# Reshaping a nanobody against a helical HPt domain surface

A lone loop aspartate interrupts an otherwise helical site on our target, an HPt domain-containing protein from Bdellovibrionales. The starting nanobody places a framework glutamate near it and lays its CDR loops across the site's leucines and serines.

Target sequence: MSEFKHVDKSAMLHLLEHAGDAGKDLIKSLLQLYESNTPGILSKMKEDIDSSSMGDLCQQAHSLKSSSMSLGAFKMAEVSASIENVLMKKQNREIEFFQEKLNELNQLFPITIEELEQVAKNMV

Starting nanobody: QVQLVESGGGLVQAGGSLRLSCAASGYTFDILVMGWYRQAPGKERELVAGISWFGDGTYYADSVKGRFTISRDNAKNTVYLQMNSLKPEDTAVYYCAAVVYRGGTELYWGQGTQVTVSS

The two are predicted to dock like this:
């Protein structure tokens, strides 16, 4: 059973297995970039929702989904994917849908970072 | 598939500067991060600098902070490494790397470019 409710440690294990000696540095850099970059992404998503810039919102959601999955942050990835899928399939949704999903991401992020740091501590 | 081509390496005296370039082609839409690694003879490959492909995030190894600057031009699918105040300890083969997510995380490498810093 996983010890973590928001992070699947198998993603970082995969990076170590396939990147060899570069794997620890890769994990460290990906985590630092995720930590520094995600607050700006979440702020831009709010701006995009408020201005109905849905193409930009979709790009931000795609980026956040992919970076979250690469580190095993599956809850962040799941919520980001729900935003991306609606927009890529051009489904009509009320603005409240996107606002609620963004609120979920904002609530998940600090918990996710804490778990990512604990998982990485055991590997790097 | 992502293909990476480095350029800009060479021989330089200590205290000098070089600018490395790395052009990416192929499936560049799914790039998460690009960066530079280096490997000196008999040493492990180490991460030097990284940059998020979208957003503002950058990463630098402690040994290069304040001397090296990573940047990107997304229109050209190119990442740059400006290396100032070079030291003999910076002598290595420098590799461009791309982290791509497509159903799993993929790591792509360039062929490398030699940087030699003479004392």
């Amino acid at each position: 059973m996983s010890e973590f409710k928001h992070v699947d440690k198998s993603a970082m294990l995969h990076l170590l297995e396939h990147a060899g000696d570069a794997g620890k540095d890769l994990i460290k850099s990906l985590l630092q970039l995720y930590e520094s970059n995600t607050p700006g992404i979440l702020s831009k998503m709010k701006e995009d929702i408020d201005s109905s810039s849905m193409g930009d919102l979709c790009q931000q959601a795609h980026s956040l989904k992919s970076s979250s999955m690469s580190l095993g942050a599956f809850k962040m990835a799941e919520v980001s994917a729900s935003i991306e899928n609606v927009l890529m399939k051009k489904q009509n949704r009320e603005i409240e849908f996107f606002q609620e999903k963004l609120n979920e991401l904002n609530q998940l992020f600090p918990i996710t970072i804490e778990e990512l740091e604990q998982v990485a501590k055991n590997m790097v | 598939q992502v293909q990476l081509v480095e350029s800009g390496g060479g021989l330089v005296q200590a205290g000098g500067s070089l600018r490395l370039s790395c052009a990416a082609s192929g499936y560049t839409f799914d790039i998460l991060v690009m960066g530079w690694y280096r490997q000196a003879p008999g040493k492990e490959r180490e991460l030097v600098a990284g940059i998020s492909w979208f957003g503002d995030g950058t990463y630098y190894a402690d040994s290069v902070k304040g001397r090296f600057t990573i940047s990107r031009d997304n229109a050209k699918n190119t990442v740059y490494l400006q290396m100032n105040s070079l030291k003999p300890e910076d002598t290595a083969v420098y590799y461009c790397a791309a982290v791509v997510y497509r159903g799993g995380t993929e790591l792509y490498w360039g062929q490398g470019t030699q940087v030699t810093v003479s004392s």

Every structure here is a computed prediction, and every outcome is judged from the modelled interface rather than measured. Numbering is sequential along each chain, not by an antibody scheme. Each step mutates the baseline, the best nanobody so far, and is compared with it.

## Step 1: Y101W

Tyr101 in the binder's CDR3 rests against target Ser66, Met69 and Ser70, and Y101W enlarges its ring. The result is a large predicted loss. The variant cannot be placed reliably on the target, perhaps because an indole does not fit where the smaller phenol lies. Tyrosine stays.

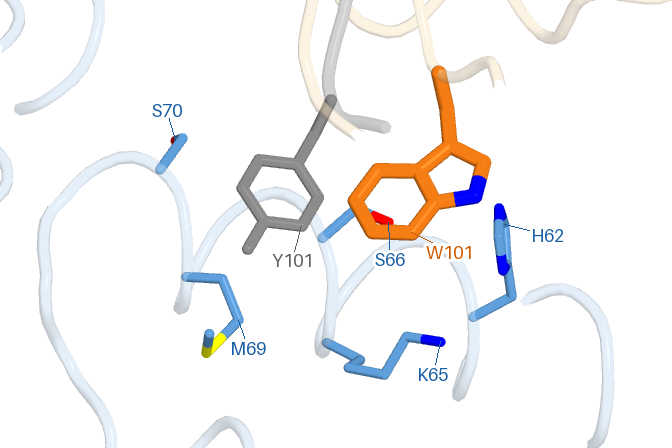
Y101W laid onto the baseline pose, with the old side chain gray, the new one orange, and target residues including Ser66, Met69 and Ser70 blue. These views use one predicted model apiece and draw its polar contacts as dashes; a bond that most other predictions lack is treated as absent in the text.

## Step 2: F54I and T105V

F54I replaces a CDR2 ring that only grazes target Asn37, Gln59 and Ser63. T105V removes the hydroxyl of a CDR3 threonine lying against target Leu15 and Ser70. Together they are predicted to be very harmful, and no dependable complex emerges. Valine nearly matches threonine in shape, so the hydroxyl may matter, but the two mutations cannot be separated. Neither is kept.

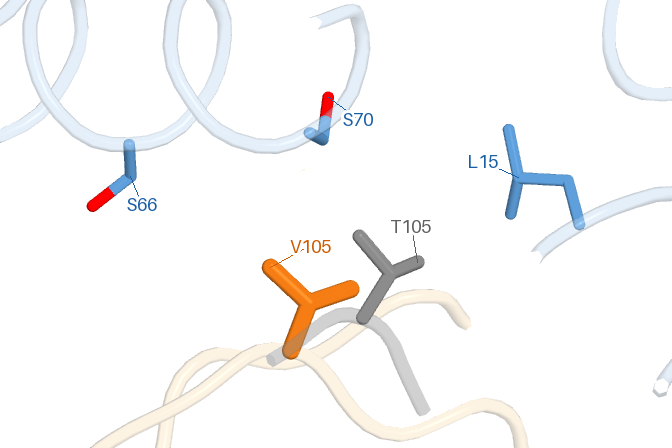
T105V laid onto the baseline pose, beside target Leu15, Ser66 and Ser70.

## Step 3: F29D

Phe29 in CDR1 makes only glancing contact with target His62. Exchanging it for a small acid, F29D, brings a predicted gain and sets a new baseline.

The aspartate has no consistent partner. Elsewhere, binder Leu107 gains a backbone hydrogen bond to target His18, while binder Gly57 loses one to target Asn37. These contacts do not explain the gain, though a charged group may suit this peripheral position better than an underused hydrophobic ring.

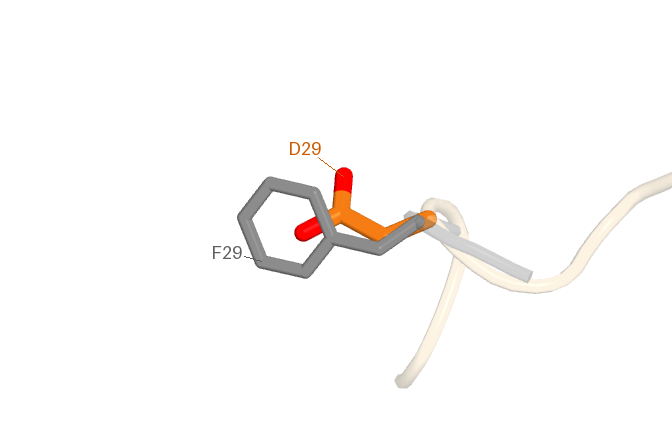
F29D, with no target residue close enough to be drawn.

## Step 4: L32N and V33K

In CDR1, Leu32 lies against target Ser66 and Ser67, and Val33 against target Leu30 and Leu33. L32N and V33K make both positions polar. A large predicted loss follows, with no trustworthy pose, and the pair is dropped. Pressing a lysine against leucines is probably costly, although the asparagine may contribute.

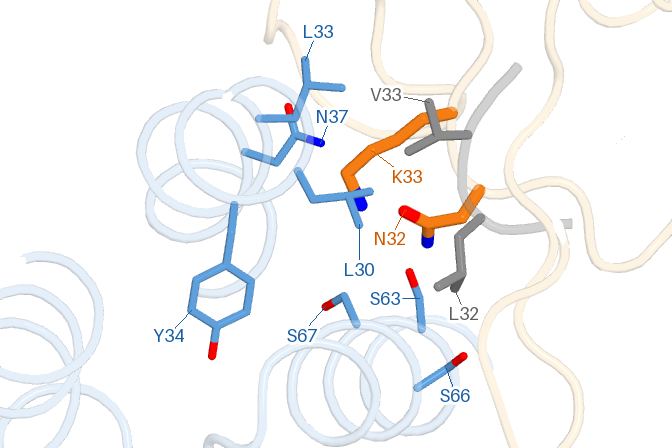
L32N and V33K among target residues including Leu30, Leu33, Ser66 and Ser67.

## Step 5: Y59F and V99A

Y59F takes the hydroxyl off a CDR2 tyrosine that covers target Ser29, Gln32 and Leu33. V99A shortens a CDR3 valine touching target Leu30. This trimming is predicted to be very harmful, so the baseline stands.

The phenylalanine no longer reaches target Gln32, and the alanine meets target Leu26 instead of Leu30. Binder Leu32 also leaves target Ser67, and backbone hydrogen bonds to target Asp25 and Asn37 disappear. Either mutation, or both, may loosen the wider fit.

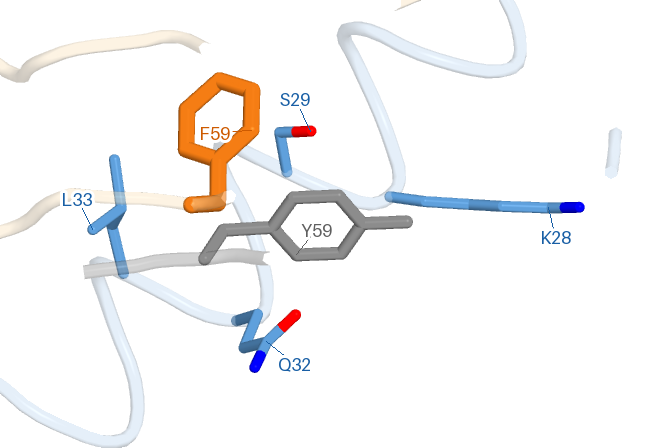
Y59F beside target Lys28, Ser29, Gln32 and Leu33.

## Step 6: L32F and S52M

L32F puts a ring in place of the CDR1 leucine on target Ser66 and Ser67. S52M lengthens a CDR2 serine that scarcely reaches target Leu33 and Asn37. The pair is predicted to be helpful, and both join the baseline.

Binder Phe32 now spans target Leu30, Ser67, Ser70 and Leu71, while binder Met52 settles against target Leu33 and Asn37. Binder Asp29 gains a backbone hydrogen bond to target His62, and that of binder Phe54 moves from target Asn37 to Ser63. Better coverage of the leucines plausibly outweighs contacts lost at target Asp25 and Ser66, though neither mutation can take sole credit.

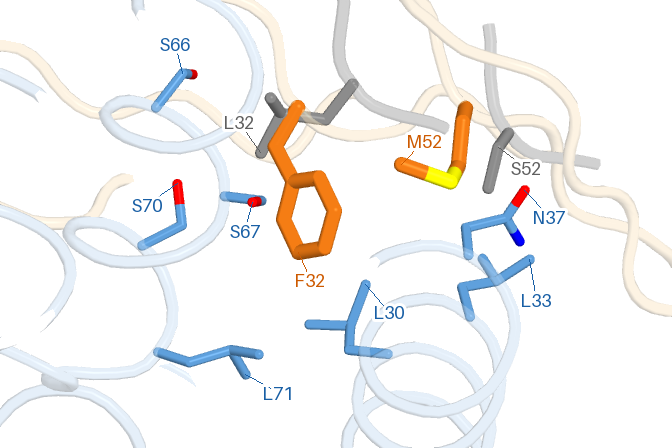
L32F and S52M with target residues including Leu30, Leu33, Asn37 and Leu71.

## Step 7: M52L and T105L

M52L branches the side chain lying on target Leu33 and Asn37. T105L replaces a threonine that now touches target Ala11, Leu15 and Ser70, with a backbone hydrogen bond to target His14 and a hydrogen bond to the backbone of target Ser70. The predicted loss is large, the placement becomes uncertain, and both are discarded. As in step 2, removing the threonine hydroxyl is a reasonable suspect, but again a second mutation clouds the inference.

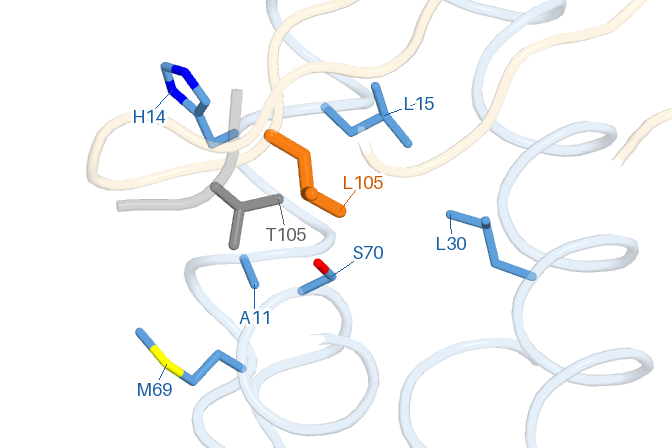
T105L near target residues including Ala11, His14, Leu15 and Ser70.

## Step 8: F32L and V33G

F32L returns leucine to the CDR1 position spanning target Leu30, Ser67, Ser70 and Leu71. V33G deletes the side chain resting on target Leu30 and Leu33. The combination is predicted to be very harmful and is not carried forward.

The leucine retains only target Ser70, and the glycine hardly reaches target Leu30. The nanobody shifts, with its framework Tyr37 hydrogen bonding to the backbone of target Ala22 and Leu26, while its Asp29 loses the bond to target His62. CDR1 seems to need some bulk here to hold the pose.

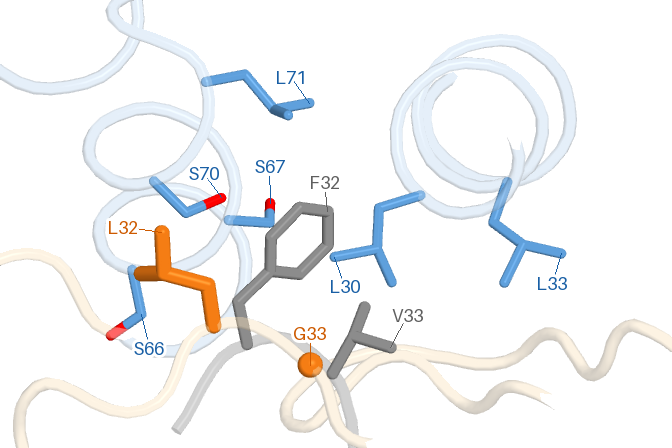
F32L and V33G facing target residues including Leu30, Leu33, Ser70 and Leu71.

## Step 9: V33W and V99T

V33W greatly enlarges the CDR1 valine on target Leu30 and Leu33. V99T adds polarity to the CDR3 valine, which at this point touches target Leu15, Leu26 and Leu30. The pair is predicted to be harmless, but offers no advantage, and both valines stay.

The tryptophan lies on target Leu26 and Leu30 and hydrogen bonds to target Ser29, while the threonine keeps only target Leu26. The framework gains contacts at target Ala22 and Asp25, but binder Phe32 leaves target Ser67 and Leu71. These exchanges may roughly cancel.

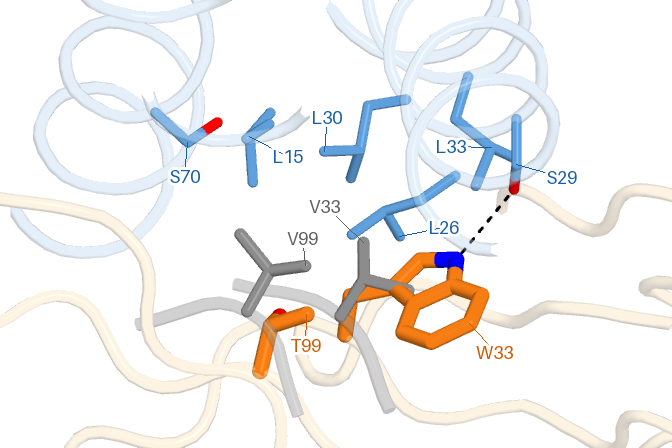
V33W and V99T with target residues including Leu15, Leu26, Ser29 and Leu30.

## Step 10: V33L

V33L adds a single carbon to the same CDR1 side chain, which sits against target Leu30 and Leu33. It produces a large predicted loss, so valine remains.

The new leucine touches only target Leu33. Binder Phe32 loses target Leu71, and binder Met52 loses target Asn37. Size alone is an unlikely cause, since tryptophan is tolerated alongside V99T. More likely, leucine's shape gives up target Leu30, which valine and tryptophan both reach, and disturbs its neighbours.

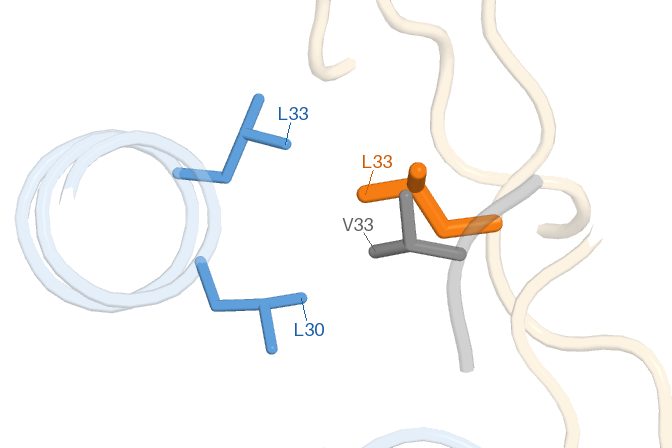
The binder's V33L beside target Leu30 and Leu33.

## Step 11: F32R

With F32R, a flexible cation replaces the CDR1 ring that covers target Leu30, Ser67, Ser70 and Leu71. This is predicted to be very harmful, and the modelling finds no convincing arrangement. A partly hydrophobic patch probably cannot repay the cost of stripping water from the charge. Phenylalanine is retained.

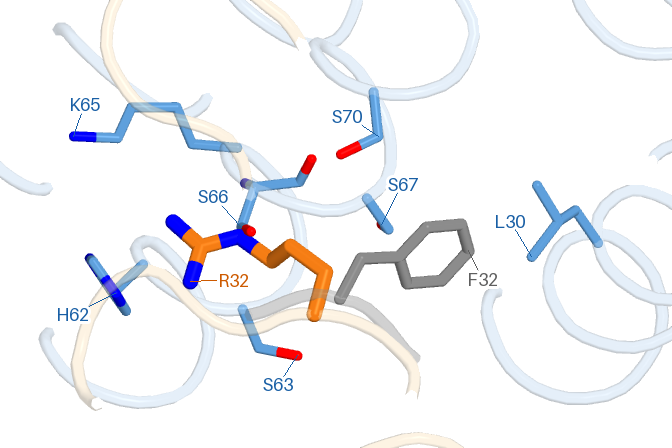
F32R laid onto the baseline pose, near target residues including Leu30, Ser66, Ser67 and Ser70.

## Step 12: F32H and L107I

F32H offers that same patch of leucines and serines a smaller, polar ring. L107I moves the branch point of a CDR3 leucine touching target Ala19 and Leu26. The outcome is a large predicted loss, leaving the baseline unchanged and no reliable contacts to inspect. Aromatic character alone may not suffice at binder position 32, although the isoleucine could also be responsible.

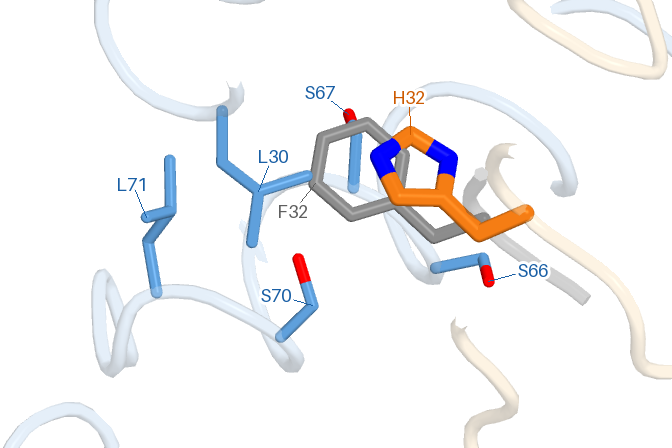
F32H with target Leu30, Ser66, Ser67, Ser70 and Leu71.

## Step 13: F54V and G57S

In CDR2, F54V shrinks a residue that now lies against target His62 and Ser63, with a backbone hydrogen bond to the latter. G57S adds a side chain to a glycine whose backbone is again bonded to target Asn37. A predicted gain results, and both enter the baseline.

Binder Ser57 keeps that backbone bond and adds hydrogen bonds to target Ser36 and to both the side chain and backbone of target Asn37. Binder Val54 still touches target Ser63, while its backbone bonds to target Asn37. Farther off, binder Asp30 bonds to target His62 and binder Phe32 reaches target Tyr34, though binder Glu106 loses a bond to target His14. The richer polar network is a likely explanation, but neither mutation is tested alone.

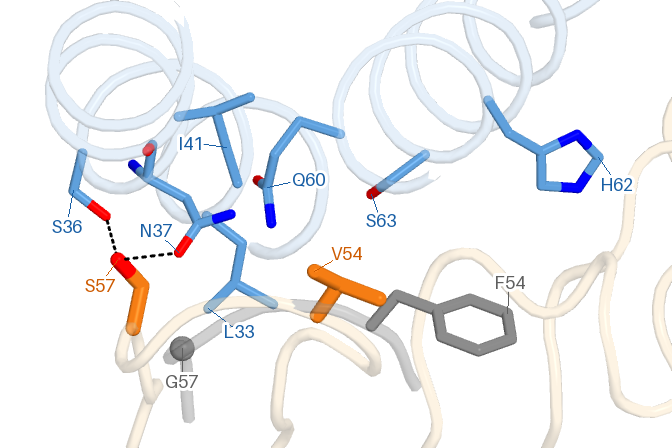
F54V and G57S with target residues including Ser36, Asn37, His62 and Ser63.

## Step 14: S57T and V100S

S57T adds a methyl group to the serine bonded to target Ser36 and Asn37. V100S changes a CDR3 valine that just brushes target Ser70. The prediction is essentially unchanged, and the baseline holds.

The threonine leans on target Leu33, Ser36 and Asn37 but keeps only part of the hydrogen bonding, and binder Asp56 loses its backbone bond to target Asn37. Binder Ser100 remains marginal. Added packing and a regained framework bond to target Asp25 may make up the difference.

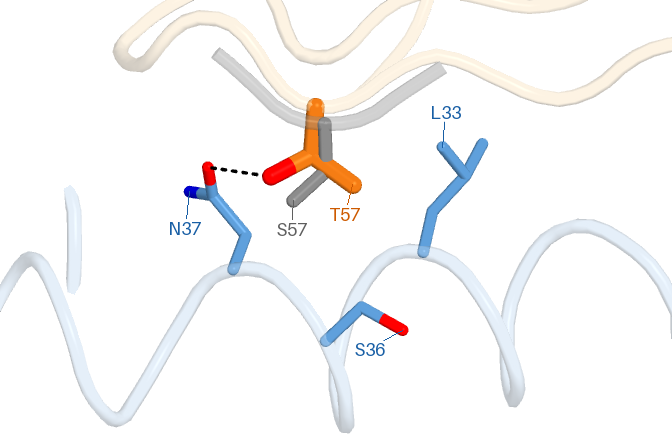
S57T beside target Leu33, Ser36 and Asn37.

## Step 15: G50R

Gly50 in CDR2 lies just within reach of target Leu33, and G50R gives it a long, charged side chain. The predicted loss is large, with no credible docking, so glycine stays. There is probably little room for arginine here, and the nearby leucine offers its charge nothing.

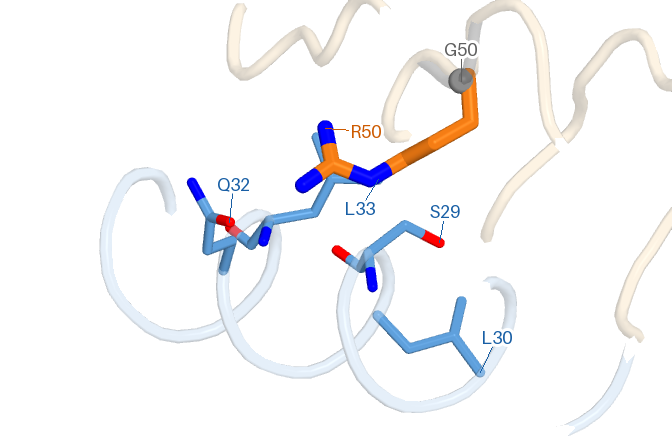
G50R laid onto the baseline pose, near target Ser29, Leu30, Gln32 and Leu33.

## The resulting design

The best design is the baseline from step 13, carrying F29D, L32F, S52M, F54V and G57S. It shows a large predicted gain over the start, and its interface is modelled with confidence.

Final sequence: QVQLVESGGGLVQAGGSLRLSCAASGYTDDIFVMGWYRQAPGKERELVAGIMWVGDSTYYADSVKGRFTISRDNAKNTVYLQMNSLKPEDTAVYYCAAVVYRGGTELYWGQGTQVTVSS

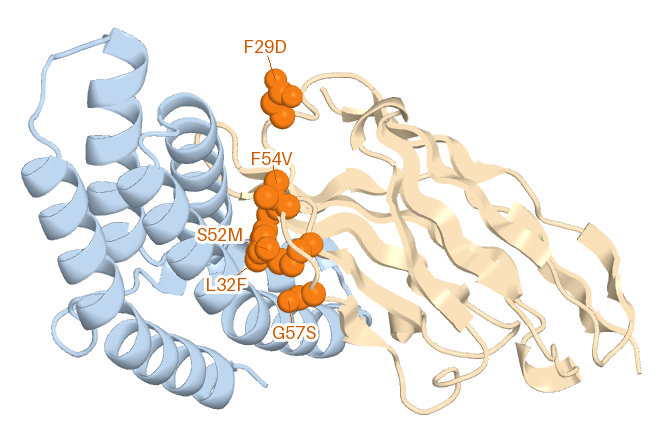
The whole final complex, with the target pale blue, the binder pale orange, and side chains that differ from the start as orange spheres.

## What this target wants

The predictions favor well-fitted hydrophobic cover for target Leu30, Leu33 and Leu71, supplied by binder Phe32, Val33 and Met52 with Tyr59 and Val99 alongside. Beside that patch they favor a small hydroxyl side chain at binder position 57, facing target Ser36 and Asn37, together with valine at 54. Aspartate is preferred to phenylalanine at the peripheral binder position 29.

In CDR3, they favor keeping Tyr101 against target Met69 and Thr105 bonded to the backbone of target Ser70, although the threonine's importance is inferred only from paired mutations. Binder Glu44 still sits near the like charge of the loop aspartate, target Asp21, and no step tests that pairing.

The predictions argue against arginine at binder positions 32 and 50, tryptophan at 101 and leucine at 33. Less directly, they discourage polar residues at 32, lysine or glycine at 33, and trimming 59 and 99 together. On this modelled surface, even a conservative mutation has to preserve the fit of its neighbours.